# Shaping a nanobody against a DUF6894 protein

The target is a DUF6894 family protein from an unclassified Methylobacterium, and the sequence here may be just one domain of it.

Target sequence: MPRFHFNVYDGRTTIDQVGTDLNNLNEAKLEAIWLAGRMISENFEHICSCAEWRLEVADDQGLVMIRLDFSVVMSPVRPVSEKSRIDQS

Starting nanobody: QVQLVESGGGLVQAGGSLRLSCAASGSISNAKGVGWYRQAPGKQRELVAAIYRVGLIDYADSVKGRFTLSRDNAKNTVYLQMNSLKPEDTAVYYCNVNLGRDYWGQGTQVTVSS

The two are predicted to dock like this:
């Protein structure tokens, strides 16, 4: 069984030094998606203050096989005033 | 169907320690995640610590370095060692196990007095 390491970068670094034996890369992808969803939902306040959140799945040689990115991007455009919205109708 | 029973809560002075235990009625070896959550009066439930099947451990920033999460698969038990307790750690602590769906314990009260 190939071994995969699940590393999380969210302004801090959490390195999976032990790894997990999984049947194949597709299984590792599904596990990564579940883990990402769980960690993001459990850390709402931190995620909102962090520019980027990343999970990398690596093999035993350190080759990154899968990368998941999550980010919150705010519009650079300032909100249009209430009066301006009325004039646009 | 898995039942979770917490124990080890109680009243403790600030700076003290408690060890919480969570006994599962069935195997937790294949759980996608095991851990502890807490909820103080008037606050949202928050993650305290989780061990994921892929070997990662996630601690809340407020407990990192003071709390240690561990599991014993042979006993189907999850432990939370809580050291250097502070009054702000006062909450109901809930055991959580994910086995395709989330299972929750009934909760155990931890009260830290100054």

The target site combines a helical face (E31, W34, L35, R38, M39, E42, E45) with strand residues F6 and V8 and loop residues including R12, T14, D16, T20 and N43. All structures and binding outcomes here are computed predictions, not laboratory measurements.

Each round mutates the working design, meaning the best so far. Numbering is sequential, without an antibody scheme.

## 1. K32R/G33V/V54N/D58N

The K32R/G33V/V54N/D58N variant's predicted affinity increases, making it the working design. The pose shifts. In CDR1, R32 keeps the salt bridge to target E31, and V33 rests against W34, which glycine only grazed. In CDR2, N54 stays against target F6, trading contacts with E31 and T20 for D16 packing and a hydrogen bond to F6's backbone. Binder N58 touches target N43, where aspartate made a hydrogen bond. No single mutation can be credited.

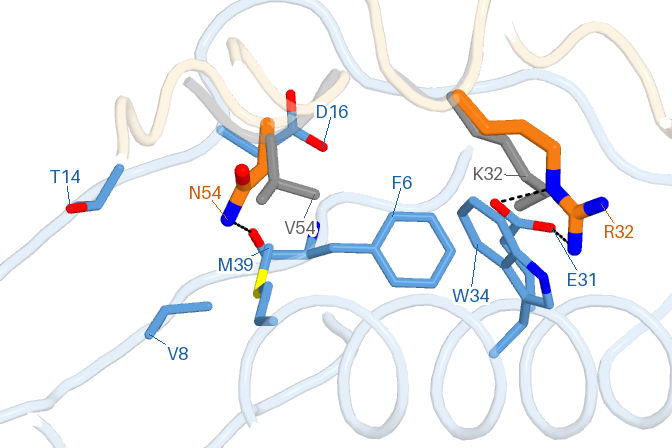
V54N and K32R, old side chains gray and new orange, with target residues including F6, D16, E31 and W34 in blue. These views use one predicted model apiece and draw its polar contacts as dashes; the discussion ignores those that don't recur across predictions.

## 2. R32I/N58K

Binding-wise, R32I/N58K is predicted to be severely impaired. No reliable pose emerges. Isoleucine cannot reproduce R32's salt bridge to target E31, and lysine adds charge where N58 met target N43. Either could contribute.

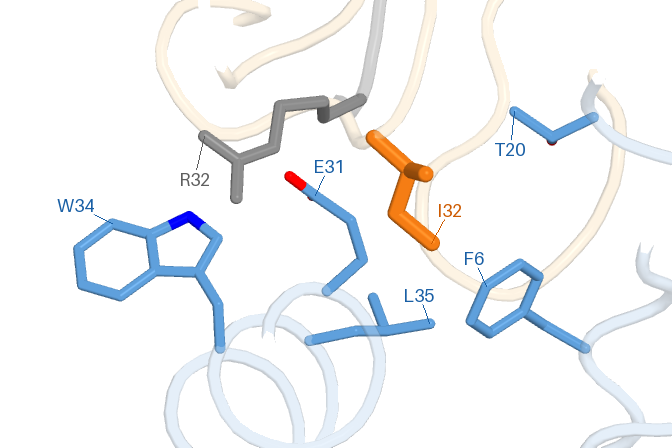
R32I with target E31, W34 and L35.

## 3. R53A/N58K

If R53A/N58K is tested, it is expected to finish far behind the working design. The binder's placement is uncertain, but alanine lacks the charge and reach that let R53 pair with target E31 and touch L35. Since N58K recurs, it could also explain both losses.

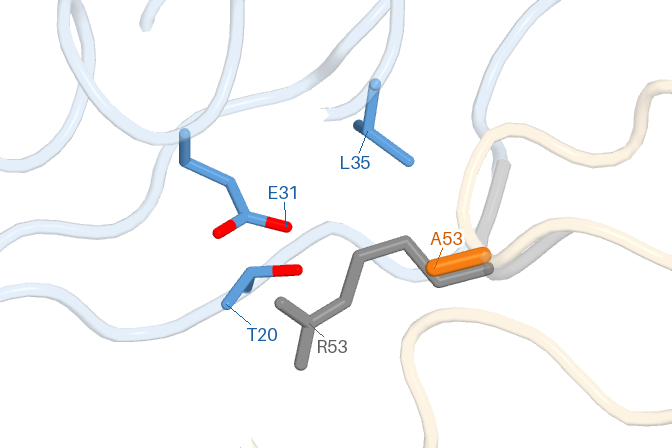
R53A on the earlier pose, with target T20, E31 and L35.

## 4. V33G/N54Y

So, V33G/N54Y versus the working design: the variant is predicted to bind much more weakly. G33 nearly loses touch with target W34. Y54 lies against target F6, T20 and L35 and hydrogen-bonds to E31, but gives up the bond to F6's backbone. The ring's new contacts apparently cannot offset what the pair removes.

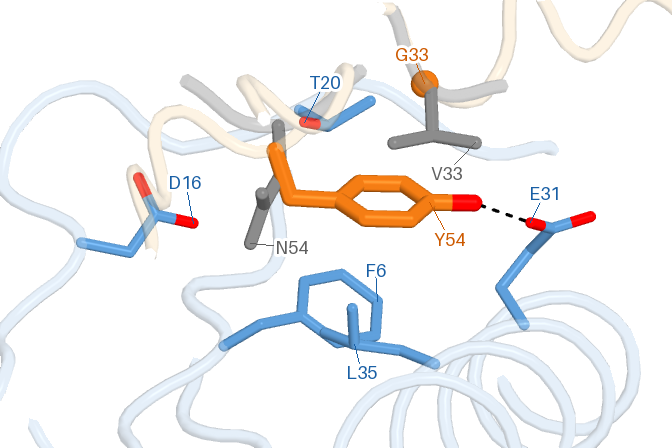
N54Y and V33G with target F6, T20, E31 and L35.

## 5. R53S/N54M

The R53S/N54M variant's computed affinity drops sharply. S53 has no lasting contact, forfeiting the salt bridge to target E31. In a shifted pose, M54 meets target F6, T20 and L35, and a backbone hydrogen bond with T20 replaces the bond to F6. Hydrophobic packing seems a poor exchange for the lost polar pairings.

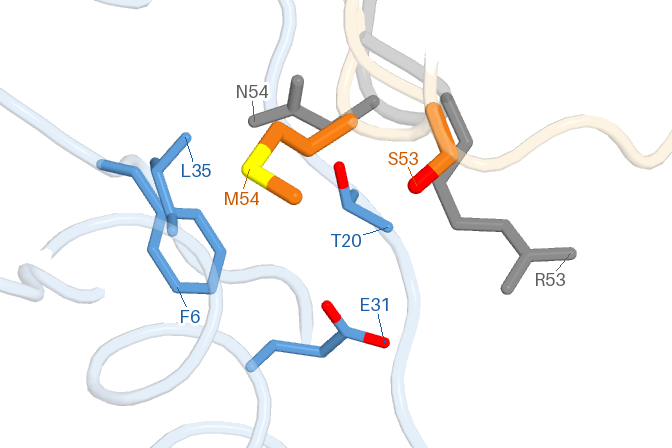
N54M and R53S with target F6, T20, E31 and L35.

## 6. N54E/N98L

For N54E/N98L, modelled binding is badly impaired, and no dependable pose appears. Glutamate may be repelled by target D16, and its side chain cannot donate a hydrogen bond to F6's backbone. Leucine's effect, where binder N98 touched target W34, remains unclear.

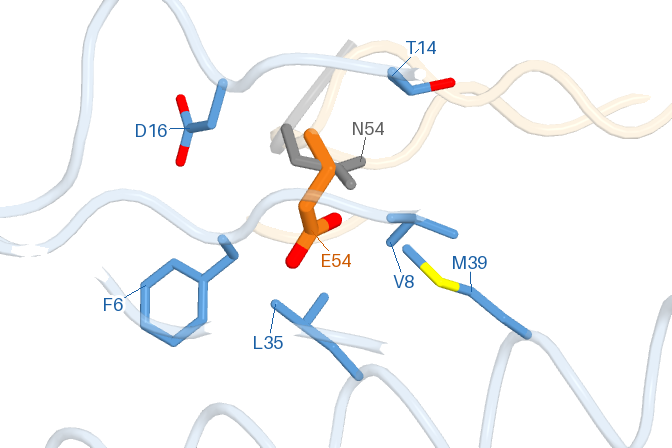
N54E on the earlier pose, with target F6, T14 and D16.

## 7. N58D/N98D

N58D/N98D is predicted to come out far behind the working design. D58 hydrogen-bonds to target N43, and D98 swaps packing against target W34 for a salt bridge to R38. Meanwhile, binder Y52 loses its hydrogen bond to target E42. The new bonds may not repay the cost of stripping water from charged side chains.

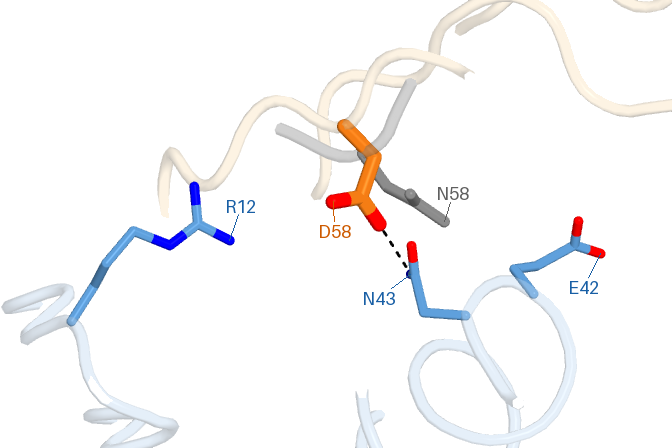
N58D with target R12, E42 and N43.

## 8. N54V/N98D

Against the working design, N54V/N98D is expected to bind more weakly. The pose shifts, with V54 touching target F6 and E31 but lacking the F6 backbone bond. D98 again trades target W34 for R38. The loss is smaller than in round 7, suggesting that, alongside N98D, reverting position 58 costs more than reverting 54.

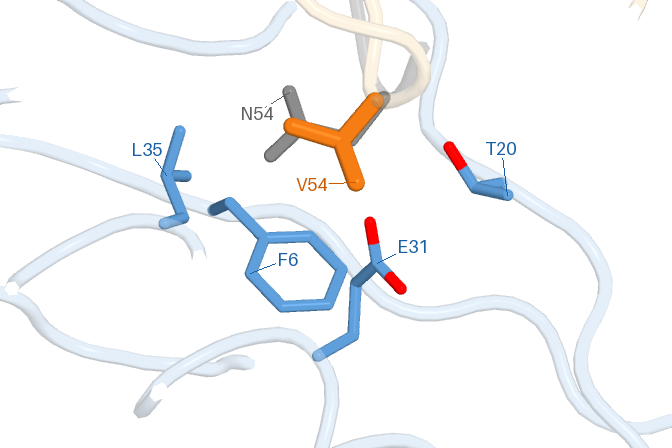
N54V with target F6, T20, E31 and L35.

## 9. N54V/N98Y

Looking at N54V/N98Y, the predicted binding verdict is unfavorable. Y98 preserves contact with target W34, while V54 exchanges the hydrogen bond to target F6 for a backbone bond with T20. Two very different residues at 98 give similar outcomes, making the shared N54V a plausible cause.

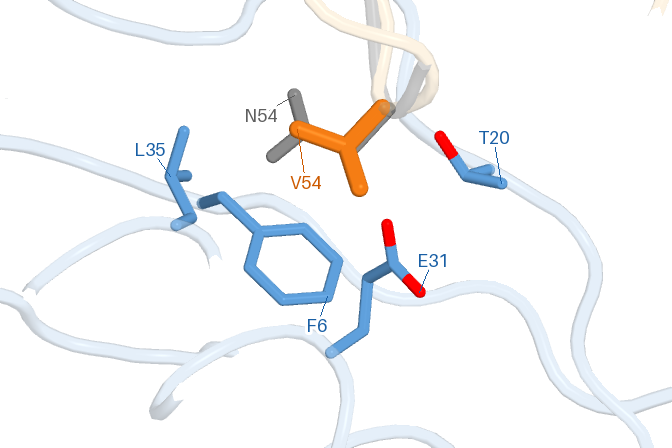
N54V beside target F6, T20 and E31.

## 10. R32K/L56I

The R32K/L56I variant's predicted affinity falls steeply. K32 still pairs with target E31 and touches W34, and I56 keeps leucine's contacts with target V8, T14 and M39. The contacts do not explain this loss.

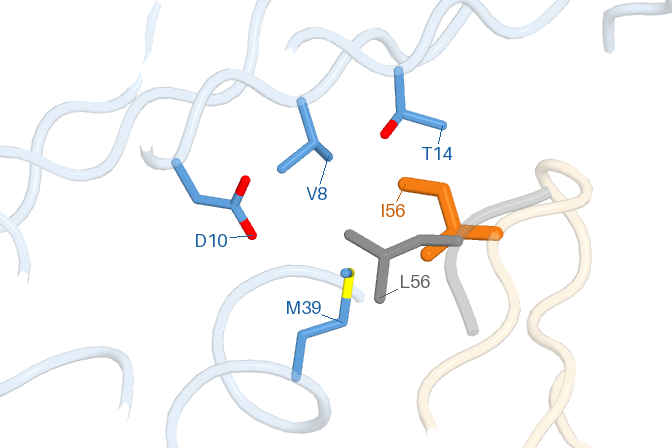
L56I with target V8, T14 and M39.

## 11. N30R/Y52F

Binding-wise, N30R/Y52F is predicted to be improved, and both mutations carry forward. Position 30 has no lasting target contact before or after. F52 stays against target R38 and M39 without tyrosine's hydrogen bond to E42, so the hydroxyl appears dispensable. Elsewhere, binder Y37 gains packing against target E42, and binder N58 hydrogen-bonds to target R12. Either mutation could drive the gain.

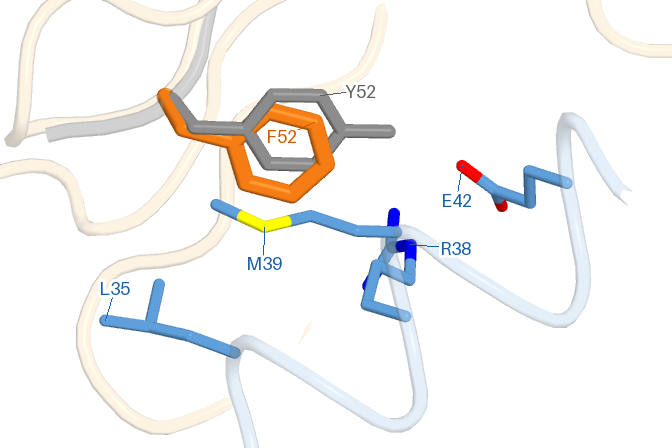
Y52F with target R38, M39 and E42.

## 12. F52Y/N54V/G55R/N58D

If tested, F52Y/N54V/G55R/N58D is expected to trail the working design by a wide margin. In a shifted pose, Y52 adds contacts with target W34 and L35, and R55 reaches target V18. However, V54 and D58 lose hydrogen bonds to target F6 and R12, respectively, and binder L56 leaves target V8 and T14. Together, these changes seem to unseat CDR2.

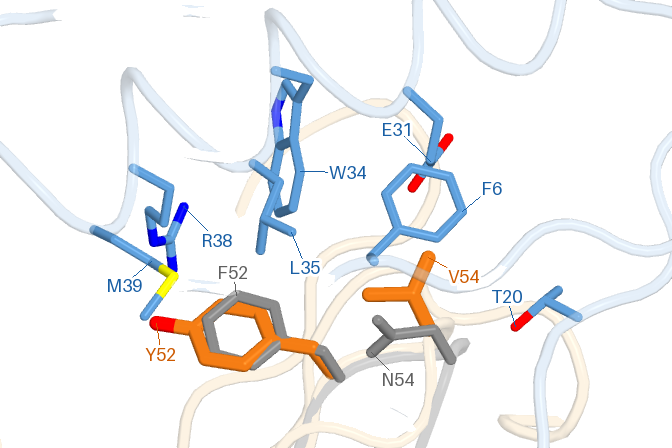
N54V and F52Y with target F6, W34, L35, R38 and M39.

## 13. F52S/G55P

So, F52S/G55P versus the working design: predicted binding is far weaker, with no trustworthy pose. Serine removes the ring that covered target R38 and M39. Proline may distort CDR2, where flexible G55 only brushed target T14.

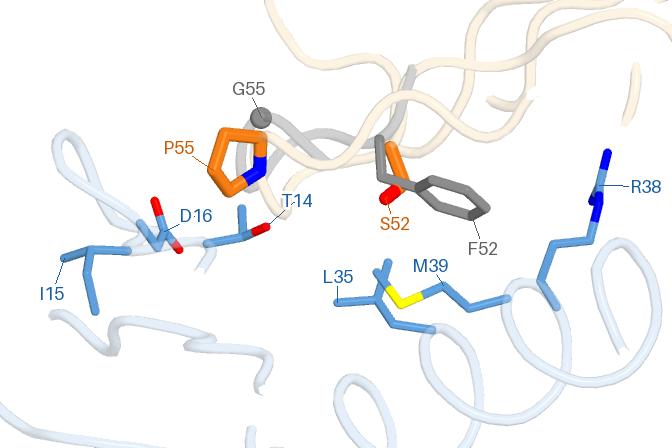
F52S and G55P on the earlier pose, with target T14, R38 and M39.

## 14. R53K/N58I

For R53K/N58I, the computed binding verdict is favorable, and this becomes the working design. K53 retains the salt bridge to target E31, adding a hydrogen bond to T20 and packing against E31 and L35. I58 gives up hydrogen bonds to target R12 and N43 but nestles against M39 and N43. A nonpolar side chain plausibly suits that methionine, though the two mutations' effects cannot be separated.

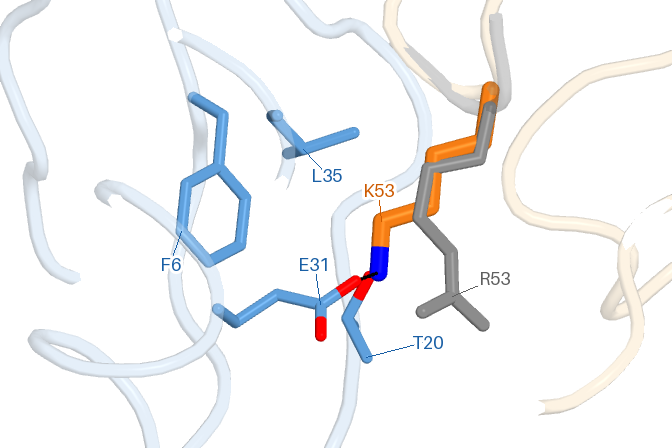
R53K with target T20, E31 and L35.

## 15. R32H/N54R/L56I/N96E

The R32H/N54R/L56I/N96E variant's modelled affinity decreases greatly, and its pose is unresolved. Mostly neutral histidine likely weakens the pairing with target E31, and arginine may be too long to bond with target F6's backbone. The other mutations alter residues that met target T14 and M39 (L56) and R38 (N96), leaving several possible causes.

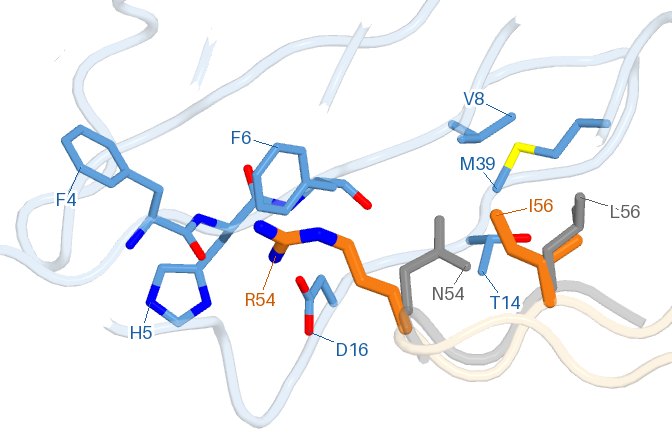
N54R and L56I on the earlier pose, with target F6, T14, D16 and M39.

## 16. F52V/I58N

With F52V/I58N, predicted binding is heavily impaired, and no convincing pose forms. Both original side chains leaned on target M39. Because N58 was tolerated in earlier working designs, losing the ring at 52 is the likelier main cause.

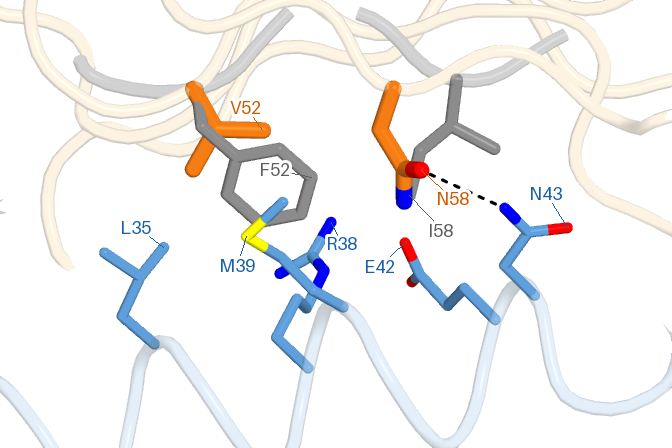
I58N and F52V with target R38, M39 and N43.

## What this target wants

The best design comes from round 14. It carries N30R/K32R/G33V/Y52F/R53K/V54N/D58I and is predicted to bind far better than the start, with a confidently modelled interface.

Final sequence: QVQLVESGGGLVQAGGSLRLSCAASGSISRARVVGWYRQAPGKQRELVAAIFKNGLIIYADSVKGRFTLSRDNAKNTVYLQMNSLKPEDTAVYYCNVNLGRDYWGQGTQVTVSS

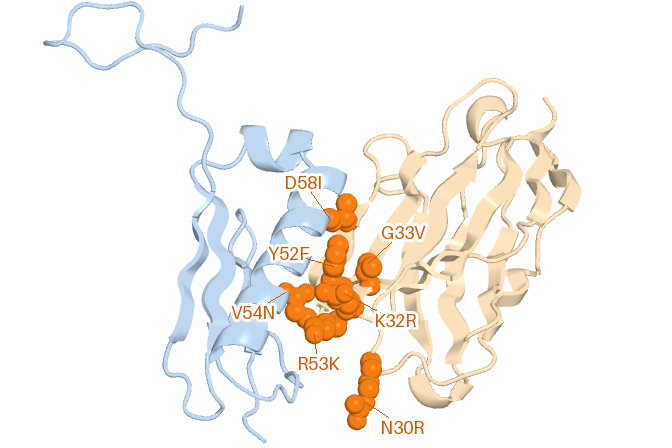
The final complex, with the target pale blue, the binder pale orange and side chains that differ from the start as orange spheres.

Because mutations always came in groups, individual preferences are inferred. The predictions favor positive side chains facing target E31, best seen with binder R32 and K53, and a small amide at 54 that bonds to target F6's backbone. Around target M39, they favor an aromatic ring at 52 with nonpolar L56 and I58. Unchanged binder residues complete the interface: N98 meets target W34, N96 and D102 engage R38, and framework Y37 and L47 meet E42.

The predictions disfavor combinations that replace N54, remove the ring at 52, strip positive charge from 32 or 53, or put a charge at 58. Even conservative swaps such as R32K/L56I deserve caution, and an extra salt bridge does not guarantee better predicted binding.